Scientist: The target is the broad specificity phosphatase PhoE from Propionibacteriales, and the binder is a nanobody, numbered sequentially.

Target: MTQMIHLVRHGRSAPDDARPAEEWPLHPDAGAGLTALRESGKLPVGARWFSSPEPKARATARALTGTSVGFVDGLREMTRPAQPWLGAQEWAALVRRCMSEPEVPAAPGWEAAAATADRVVGAVRRITDSCPDDDVVLVGHGTAWTLVVAALTRRPPDLQAWERLRMPDHCALRVDGEIAEIVSPWGAGEPVPDPS

Starting nanobody: QVQLQESGGGLVQAGGSLRVSCAASGRSISDFSSAWFRQAPGKEREFLAAMDRRGSEEYGDSVRGRFTISRDYAKNSVDLQLDGLRPEDTAVYYCAARIVRENDKNPFIEVYWGQGTQVTVSS

Here is the predicted structure of the unmutated complex.
């Protein structure tokens, strides 16, 4: 018995340094990338859809499907209070550190990677258990999905894949029992349009 | 790119006041968030104050009520008024600019730092 799980990273967000990242909406120009994903043939017909409740994920799900979407709080990104005066390289170093020391929060107020994995993997398994005869599409976030893929494939988190994630991006997993196999890896489809 | 240059540091008696200034070039101060930090020898860099693009102010607990951040749009500078100075305020004071950008992978923050200006408070 196998089930297909499609992980979708949200489309391009609209950053606002006056607000926490979890409140950022989908960028007004995100539509081209979402249309490309919707028309790619990668998303299953007739699947059950679920999404993180964060605004950019909700808007991504609505752009990709006209069917009902279940919003699941457990699918939200790793909790990590803003480190507003760290640049991109320092931010990436914090993410790498949290994954290399998964029991230790990388900074004050951050979820430890193990805690994030427990929460998000638990949410994914509850979803798949609730509809075992359906393929599912789950809309969520880059760090959370990196931890989910690692847990379900029983491999270490893939930090290179994390660094190359697109907005939006798609990964398909085949689950047979408790172990999953990557059928379609991140970044395997059409390039996401460069917003610059 | 934005380039930042601090000025206005110096020696001041305890209880005194000083104004440090951060001149920005390459971008208008209305286009980025600004902050002041300080670092004493052997200590970590400490957040003092920030002002976002909308003029909202934030202060560190150790300086709240004593330091005031402001903008001078004519000089394209972000200033920090230091009042009620104490010997423990002795440090190099740094200006920072923050620009939130999108990249092709993730939203990210670019942070630019000035060279710093020394403030010394004598007892």
């Amino acid at each position: 018995m196998t089930q297909m799980i499609h992980l979708v990273r949200h489309g391009r967000s609209a950053p606002d340094d006056a607000r926490p990242a979890e409140e950022w909406p989908l960028h007004p120009d995100a539509g081209a990338g979402l249309t490309a994903l919707r028309e790619s043939g990668k998303l299953p017909v007739g699947a059950r859809w679920f999404s993180s409740p964060e605004p950019k994920a909700r808007a991504t799900a609505r752009a990709l499907t006209g069917t009902s979407v279940g919003f699941v709080d457990g699918l939200r990104e790793m909790t990590r209070p803003a480190q507003p005066w760290l640049g991109a390289q320092e931010w990436a170093a914090l993410v790498r550190r949290c994954m290399s020391e998964p029991e230790v929060p990388a900074a004050p107020g951050w979820e430890a990677a193990a805690a994030t994995a427990d929460r998000v993997v638990g949410a994914v398994r509850r979803i798949t258990d609730s509809c075992p005869d359906d393929d599912v599409v789950l809309v969520g976030h880059g760090t959370a999905w990196t931890l989910v893929v690692a847990a379900l494939t029983r491999r270490p988190p893939d930090l290179q894949a994390w660094e190359r994630l697109r907005m939006p991006d798609h990964c398909a997993l085949r689950v047979d029992g408790e172990i999953a196999e990557i059928v379609s890896p991140w970044g395997a489809g059409e390039p996401v349009p460069d917003p610059s | 790119q934005v380039q930042l240059q601090e000025s206005g540091g110096g020696l001041v008696q305890a209880g005194g006041s000083l104004r440090v200034s951060c001149a920005a070039s390459g971008r208008s101060i209305s286009d980025f968030s600004s902050a002041w930090f300080r670092q004493a020898p052997g200590k970590e860099r400490e957040f003092l104050a920030a002002m976002d693009r909308r003029g909202s102010e934030e202060y560190g607990d150790s300086v709240r009520g004593r330091f005031t951040i402001s903008r001078d749009y004519a000089k394209n500078s972000v200033d920090l008024q230091l009042d009620g100075l104490r010997p423990e305020d002795t440090a190099v004071y740094y200006c920072a600019a923050r620009i939130v950008r999108e990249n092709d992978k993730n939203p990210f923050i670019e942070v630019y730092w000035g060279q710093g200006t020394q403030v010394t408070v004598s007892s």

Where does it sit?

Colleague: Mostly on target loops around Arg9, Arg12, Pro15, Asp17, Trp24 and Trp85, chiefly through its CDR3. All structures and binding changes here are computed predictions, not measurements.

Scientist: The first candidate is p.Arg98Ile/p.Glu102Gln/p.Pro107Val, in CDR3. Arg98 touches target Asp17 and Trp85, Glu102 pairs with target Arg12, and Pro107 rests on target Trp24. What happens?

Colleague: A large predicted loss. No reliable pose emerges, so the cause is unclear, though removing charged anchors may contribute.

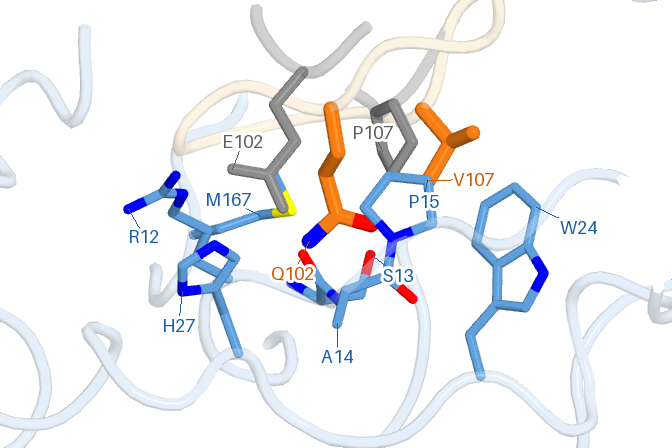
Swaps p.Glu102Gln/p.Pro107Val, overlaid on the earlier pose near Arg12, Pro15 and Trp24, with old side chains gray, new ones orange and target residues blue. Each close-up shows one of several predicted models, with close polar atoms joined by dashes; some don't hold up in repeat predictions, and the text doesn't count them.

Scientist: And CDR3's p.Val100Ile/p.Asp104Tyr/p.Val111Ile? On the target, Val100 contacts Pro15, Asp17 and Trp24, Asp104 grazes Leu165 and Arg166, and Val111 meets Trp85 and Leu86.

Colleague: It is superior by the score and becomes the parent sequence. Tyr104 lies against target Pro193, Asp194 and Pro195, while Ile100 keeps Pro15 and Ile111 keeps Trp85. Aromatic packing against prolines may help, though no swap is isolated.

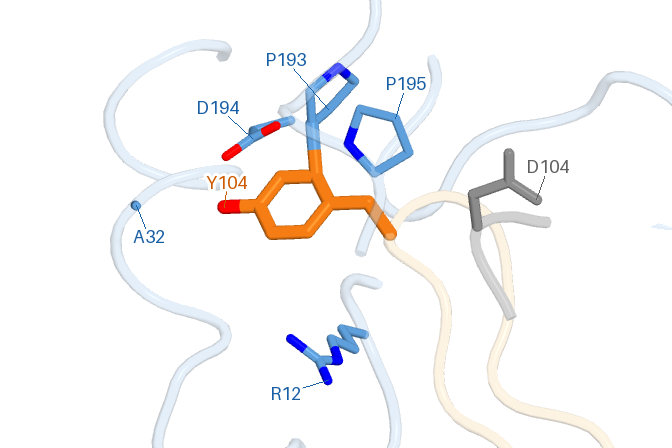
Swap p.Asp104Tyr with target Pro193, Asp194 and Pro195.

Scientist: What about p.Ser33Ala/p.Asp52Asn/p.Arg98Lys? CDR1's Ser33 hydrogen-bonds to target Asp17, and CDR2's Asp52 brushes target Ala18. Arg98 now salt-bridges to Asp17 and touches target Pro84 and Trp85.

Colleague: Predicted affinity is lower. Ala33 and Asn52 make only glancing contacts, and Lys98 keeps just Trp85. Lysine preserves the charge but probably cannot reproduce arginine's spread of hydrogen bonds.

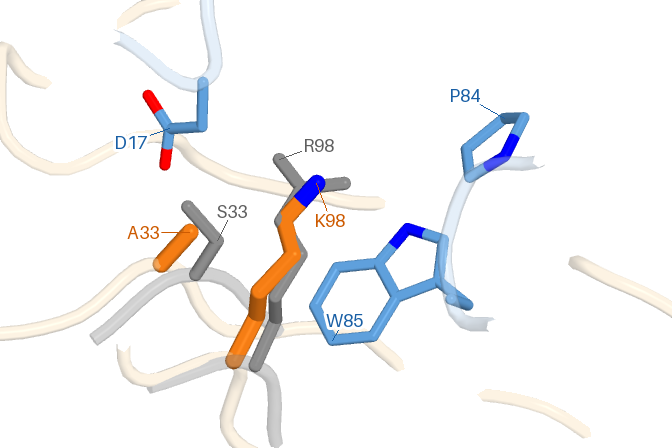
Swaps p.Arg98Lys/p.Ser33Ala with target Asp17, Pro84 and Trp85.

Scientist: Next is p.Ala35Pro/p.Arg98His/p.Phe108Leu. CDR1's Ala35 sits against target Trp85, Arg98 holds target Asp17, and CDR3's Phe108 covers target Ala88.

Colleague: That is predicted to be severely damaging, and the binder cannot be placed with confidence. Histidine may be too short for Asp17, and proline could distort the binder's backbone.

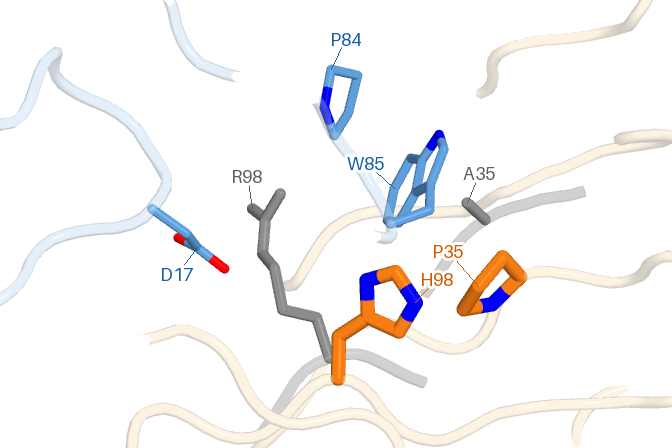
Swaps p.Arg98His/p.Ala35Pro with target Asp17, Pro84 and Trp85.

Scientist: How does p.Ser33Gly/p.Tyr104Lys/p.Phe108Gly fare? These residues contact target Asp17, the Pro193 to Pro195 stretch, and Ala88, respectively.

Colleague: It is inferior by the score. Lys104 bonds through its backbone to target Arg12, but the glycines hardly touch anything, and binder hydrogen bonds to target Arg9 and Ala88 disappear, as does Glu102's salt bridge. Losing the aromatic rings may unsettle CDR3.

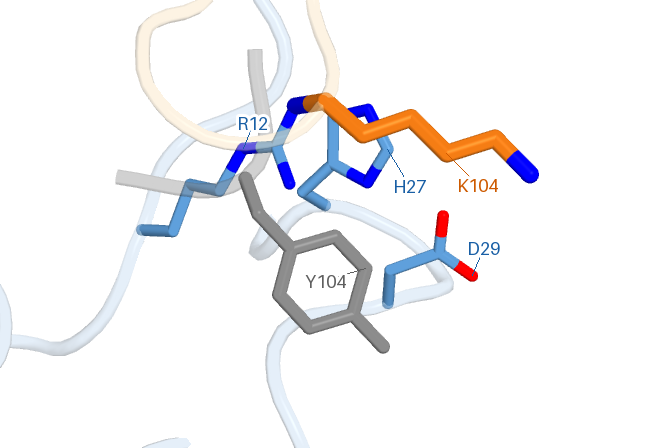
Swap p.Tyr104Lys near target Arg12, His27 and Asp29, with the old binder overlaid on the new pose.

Scientist: Consider p.Tyr104Trp/p.Asn106Asp/p.Pro107Leu. Tyr104 lies along target Pro193 to Pro195. Asn106 hydrogen-bonds to target Arg9, and Pro107 touches target Pro15 and Met167.

Colleague: The set is predicted to weaken binding. Asp106 forms a salt bridge with Arg9, and Leu107 meets target Pro15 and Trp24, but Trp104 only skims the surface. The lost packing may outweigh the new charge pair.

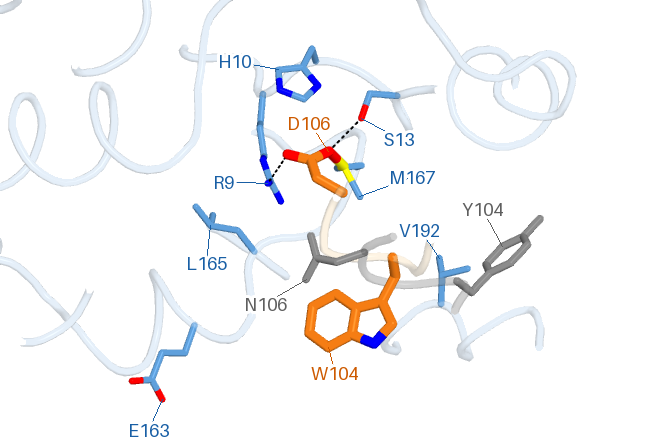
Swaps p.Tyr104Trp/p.Asn106Asp with target Arg9, Leu165 and Met167.

Scientist: And p.Ser33Ala/p.Glu102Ser/p.Pro107Val? Ser33 bonds to target Asp17, Glu102 pairs with target Arg12, and Pro107 lies against target Pro15 and Met167.

Colleague: A predicted gain, so this is the new parent sequence. Ser102 hydrogen-bonds to Arg12 and the backbone of target Ser13, and packs against Pro15. Ala33 settles on target Trp85, and Val107 on target Trp24. A small hydroxyl side chain may fit this loop better than glutamate. Ala33 and Val107 also appear in earlier losing candidates, so a shared loss need not condemn every swap.

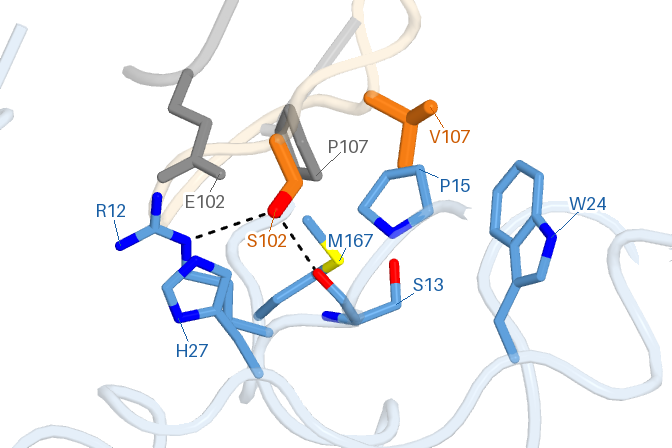
Swaps p.Glu102Ser/p.Pro107Val with target Arg12, Ser13, Pro15 and Trp24.

Scientist: What of p.Phe32Tyr/p.Asp52Asn/p.Ile109Asn? Neither CDR1's Phe32 nor Asp52 has a lasting target contact, while CDR3's Ile109 leans on target Trp91.

Colleague: It is predicted to strengthen binding greatly, and all three swaps enter the parent sequence. Asn109 hydrogen-bonds to the backbone of target Pro84 and Leu86, which isoleucine's side chain cannot do. That is the likeliest explanation, since Tyr32 still has no stable contact and Asn52 only brushes target Asp17 and Ala18.

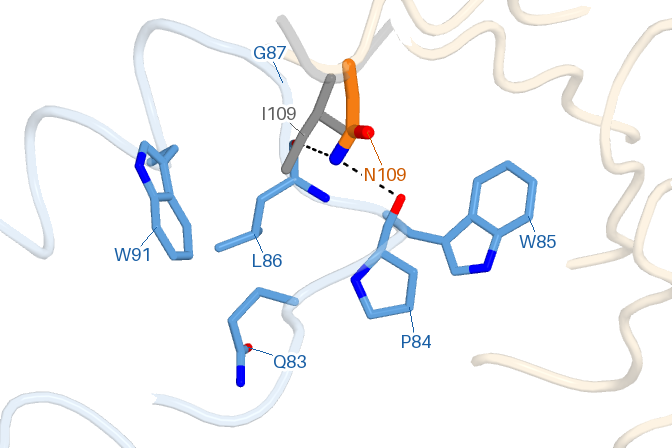
Swap p.Ile109Asn with target Pro84, Leu86 and Trp91.

Scientist: Now p.Ala96Phe/p.Val107Ala/p.Ile111Phe, in CDR3. Ala96 and Ile111 flank target Trp85, and Val107 touches target Pro15 and Trp24.

Colleague: Predicted affinity is much lower. Phe111 spreads across target Trp85, Leu86 and Gly87, but Phe96 scarcely meets Trp85, binder Ala33 loses it, and Ala107 loses Pro15. Large rings probably crowd the space the tryptophan occupies.

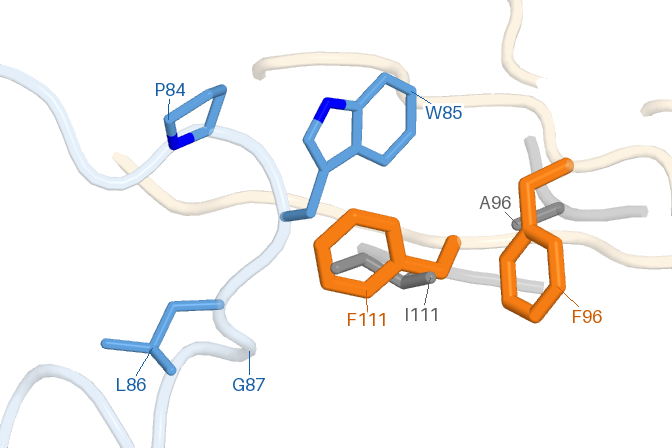
Swaps p.Ile111Phe/p.Ala96Phe with target Trp85, Leu86 and Gly87.

Scientist: How about p.Ser102Tyr/p.Lys105Asn/p.Val107Ile? Ser102 bonds to target Arg12 and Ser13, Lys105's backbone bonds to target Arg9, and Val107 contacts target Pro15 and Trp24.

Colleague: By the score, it is far inferior. Tyr102 merely rests on Arg12, Asn105 moves to target Arg166, and Ile107 touches target Ser13, Pro15 and Met167. Giving up the serine's hydrogen bonds is a plausible cost.

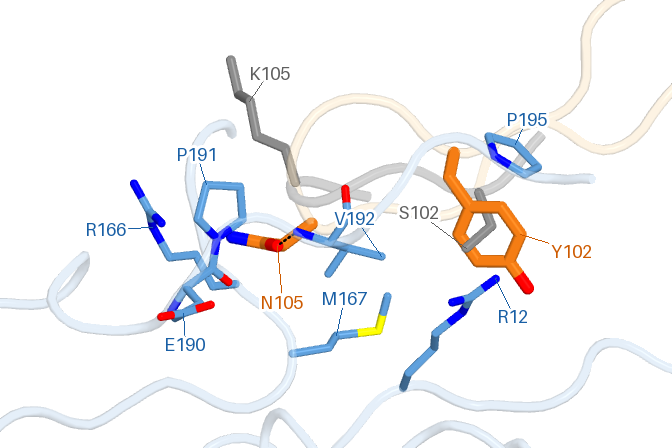
Swaps p.Ser102Tyr/p.Lys105Asn near target Arg12, Arg166 and Met167, with the old binder overlaid on the new pose.

Scientist: Then p.Ser34Arg/p.Ile100Phe/p.Ser102Gly. CDR1's Ser34 grazes target Trp85, Ile100 lies on target Pro15 and Asp17, and Ser102 grips target Arg12 and Ser13.

Colleague: The predicted loss is large. Phe100 adds target Trp24, and Arg34 stays peripheral, but Gly102 loses the hydrogen bonds. Smallness alone seems insufficient at 102, which suggests the hydroxyl matters.

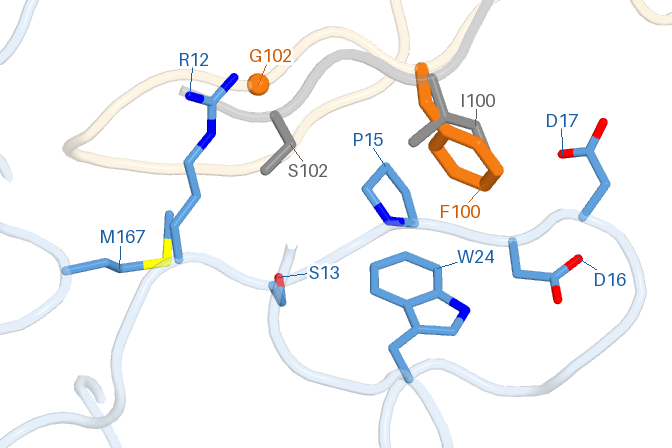
Swaps p.Ser102Gly/p.Ile100Phe with target Arg12, Ser13, Pro15 and Trp24.

Scientist: And p.Ala50Gly/p.Tyr104Trp/p.Ile111Glu? CDR2's Ala50 brushes target Trp85, and Ile111 packs against it. Tyr104 now rests on target Arg166 and pairs backbones with target Met167.

Colleague: These are predicted to weaken binding sharply. Trp104 preserves the tyrosine's contacts and adds target Asp194, but Gly50, Glu111 and binder Ala33 all let go of Trp85. A charged carboxylate probably suits that hydrophobic patch poorly.

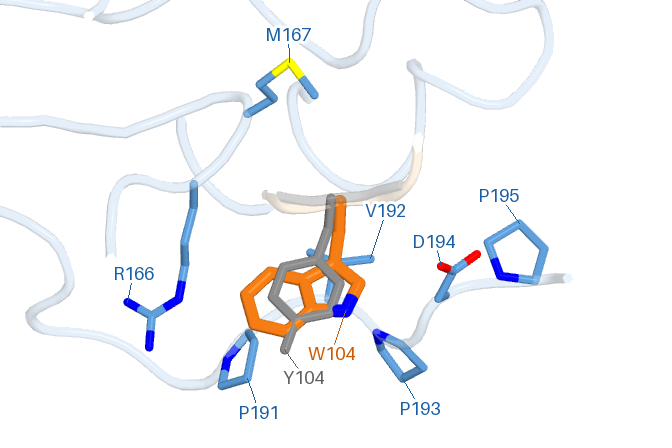
Swap p.Tyr104Trp with target Arg166, Met167 and Asp194.

Scientist: What happens with p.Ala35Thr/p.Arg54Lys/p.Lys105Ser? Ala35 meets target Trp85, CDR2's Arg54 skims target Ala18, and Lys105's backbone bonds to target Arg9.

Colleague: It is predicted to be highly damaging. Yet Thr35 and Ser105 keep those contacts, and Lys54 gains a salt bridge with target Asp16. Binder Ala33 loses Trp85 and Tyr104 loses target Arg166, but the contacts don't readily explain so large a drop.

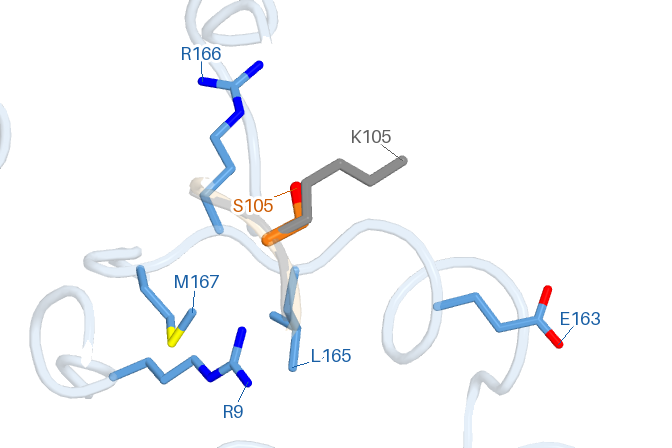
Swap p.Lys105Ser with target Arg9, Glu163 and Arg166.

Scientist: Take p.Arg98Asp/p.Ser102Arg/p.Tyr104Phe. Arg98 pairs with target Asp17, Ser102 bonds to target Arg12, and Tyr104 contacts target Arg166 and Met167.

Colleague: Predicted affinity falls steeply, with no dependable pose. Repulsion is a reasonable guess, since Asp98 would face Asp17 and Arg102 would face Arg12.

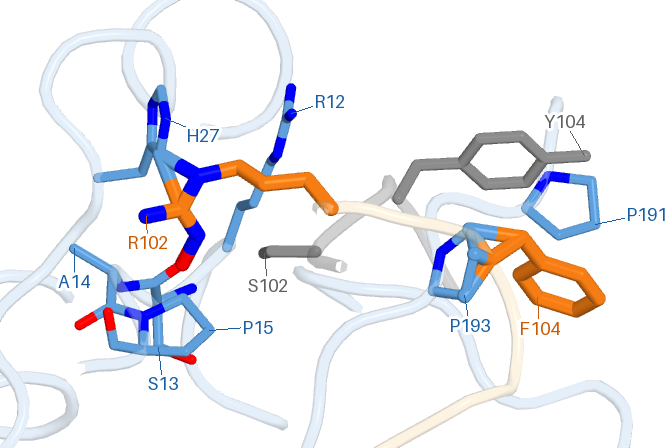
Swaps p.Ser102Arg/p.Tyr104Phe with target Arg12, Ser13 and Pro15.

Scientist: And p.Arg98Lys/p.Lys105Arg/p.Asn109Ile? Arg98 salt-bridges to target Asp17, Lys105's backbone bonds to target Arg9, and Asn109 bonds to target Pro84 and Leu86.

Colleague: It is inferior by the score. Lys98 trades Asp17 for the backbone of target Gln83. Arg105 keeps Arg9 but brings positive charge near target Arg166, and Ile109 exchanges the asparagine's bonds for a backbone bond to target Ala88. Each change could contribute.

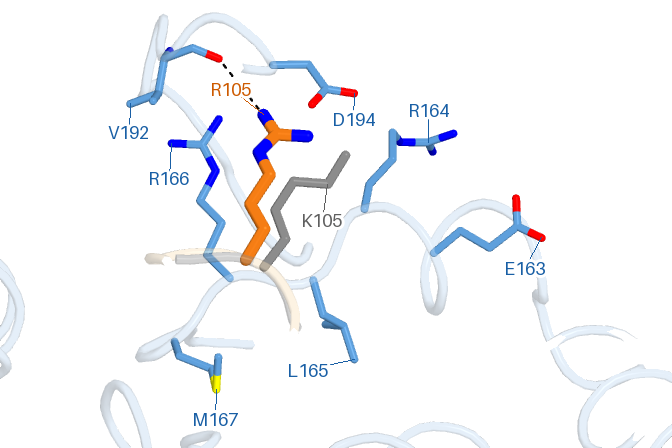
Swap p.Lys105Arg with target Glu163, Arg166 and Asp194.

Scientist: Which design is best overall?

Colleague: The parent sequence carrying p.Phe32Tyr/p.Ser33Ala/p.Asp52Asn/p.Val100Ile/p.Glu102Ser/p.Asp104Tyr/p.Pro107Val/p.Ile109Asn/p.Val111Ile. It is far superior to the start by the score, and its modelled interface is confident.

Final nanobody: QVQLQESGGGLVQAGGSLRVSCAASGRSISDYASAWFRQAPGKEREFLAAMNRRGSEEYGDSVRGRFTISRDYAKNSVDLQLDGLRPEDTAVYYCAARIIRSNYKNVFNEIYWGQGTQVTVSS

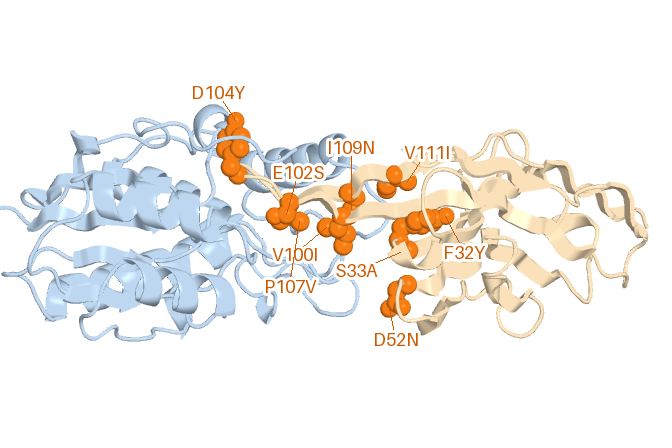
The final complex, with the target pale blue, the binder pale orange and side chains that differ from the start as orange spheres.

Scientist: So what does this target want?

Colleague: The predictions favor a hydrophobic cradle for target Trp85, built from binder Ala33, Ala35, Phe37, Ala96 and Ile111. They favor arginine at 98, pairing with target Asp17; every candidate replacing it fares worse. Compact polar side chains suit the target's loops: Ser102 for Arg12 and Ser13, and Asn109 for the backbone of Pro84 and Leu86.

Aliphatic Ile100 and Val107 cover target Pro15, with Val107 also reaching Trp24. Aromatic Tyr104 and Phe108 rest on target Arg166 and Ala88, while the backbone at 104 and 105 bonds to target Met167 and Arg9.

Because the swaps come in groups, these preferences remain inferences. The predictions argue against extra bulk or charge around Trp85, against losing the hydrogen bonds at 102 and 109, and against placing like charges beside target Asp17, Arg12 or Arg166.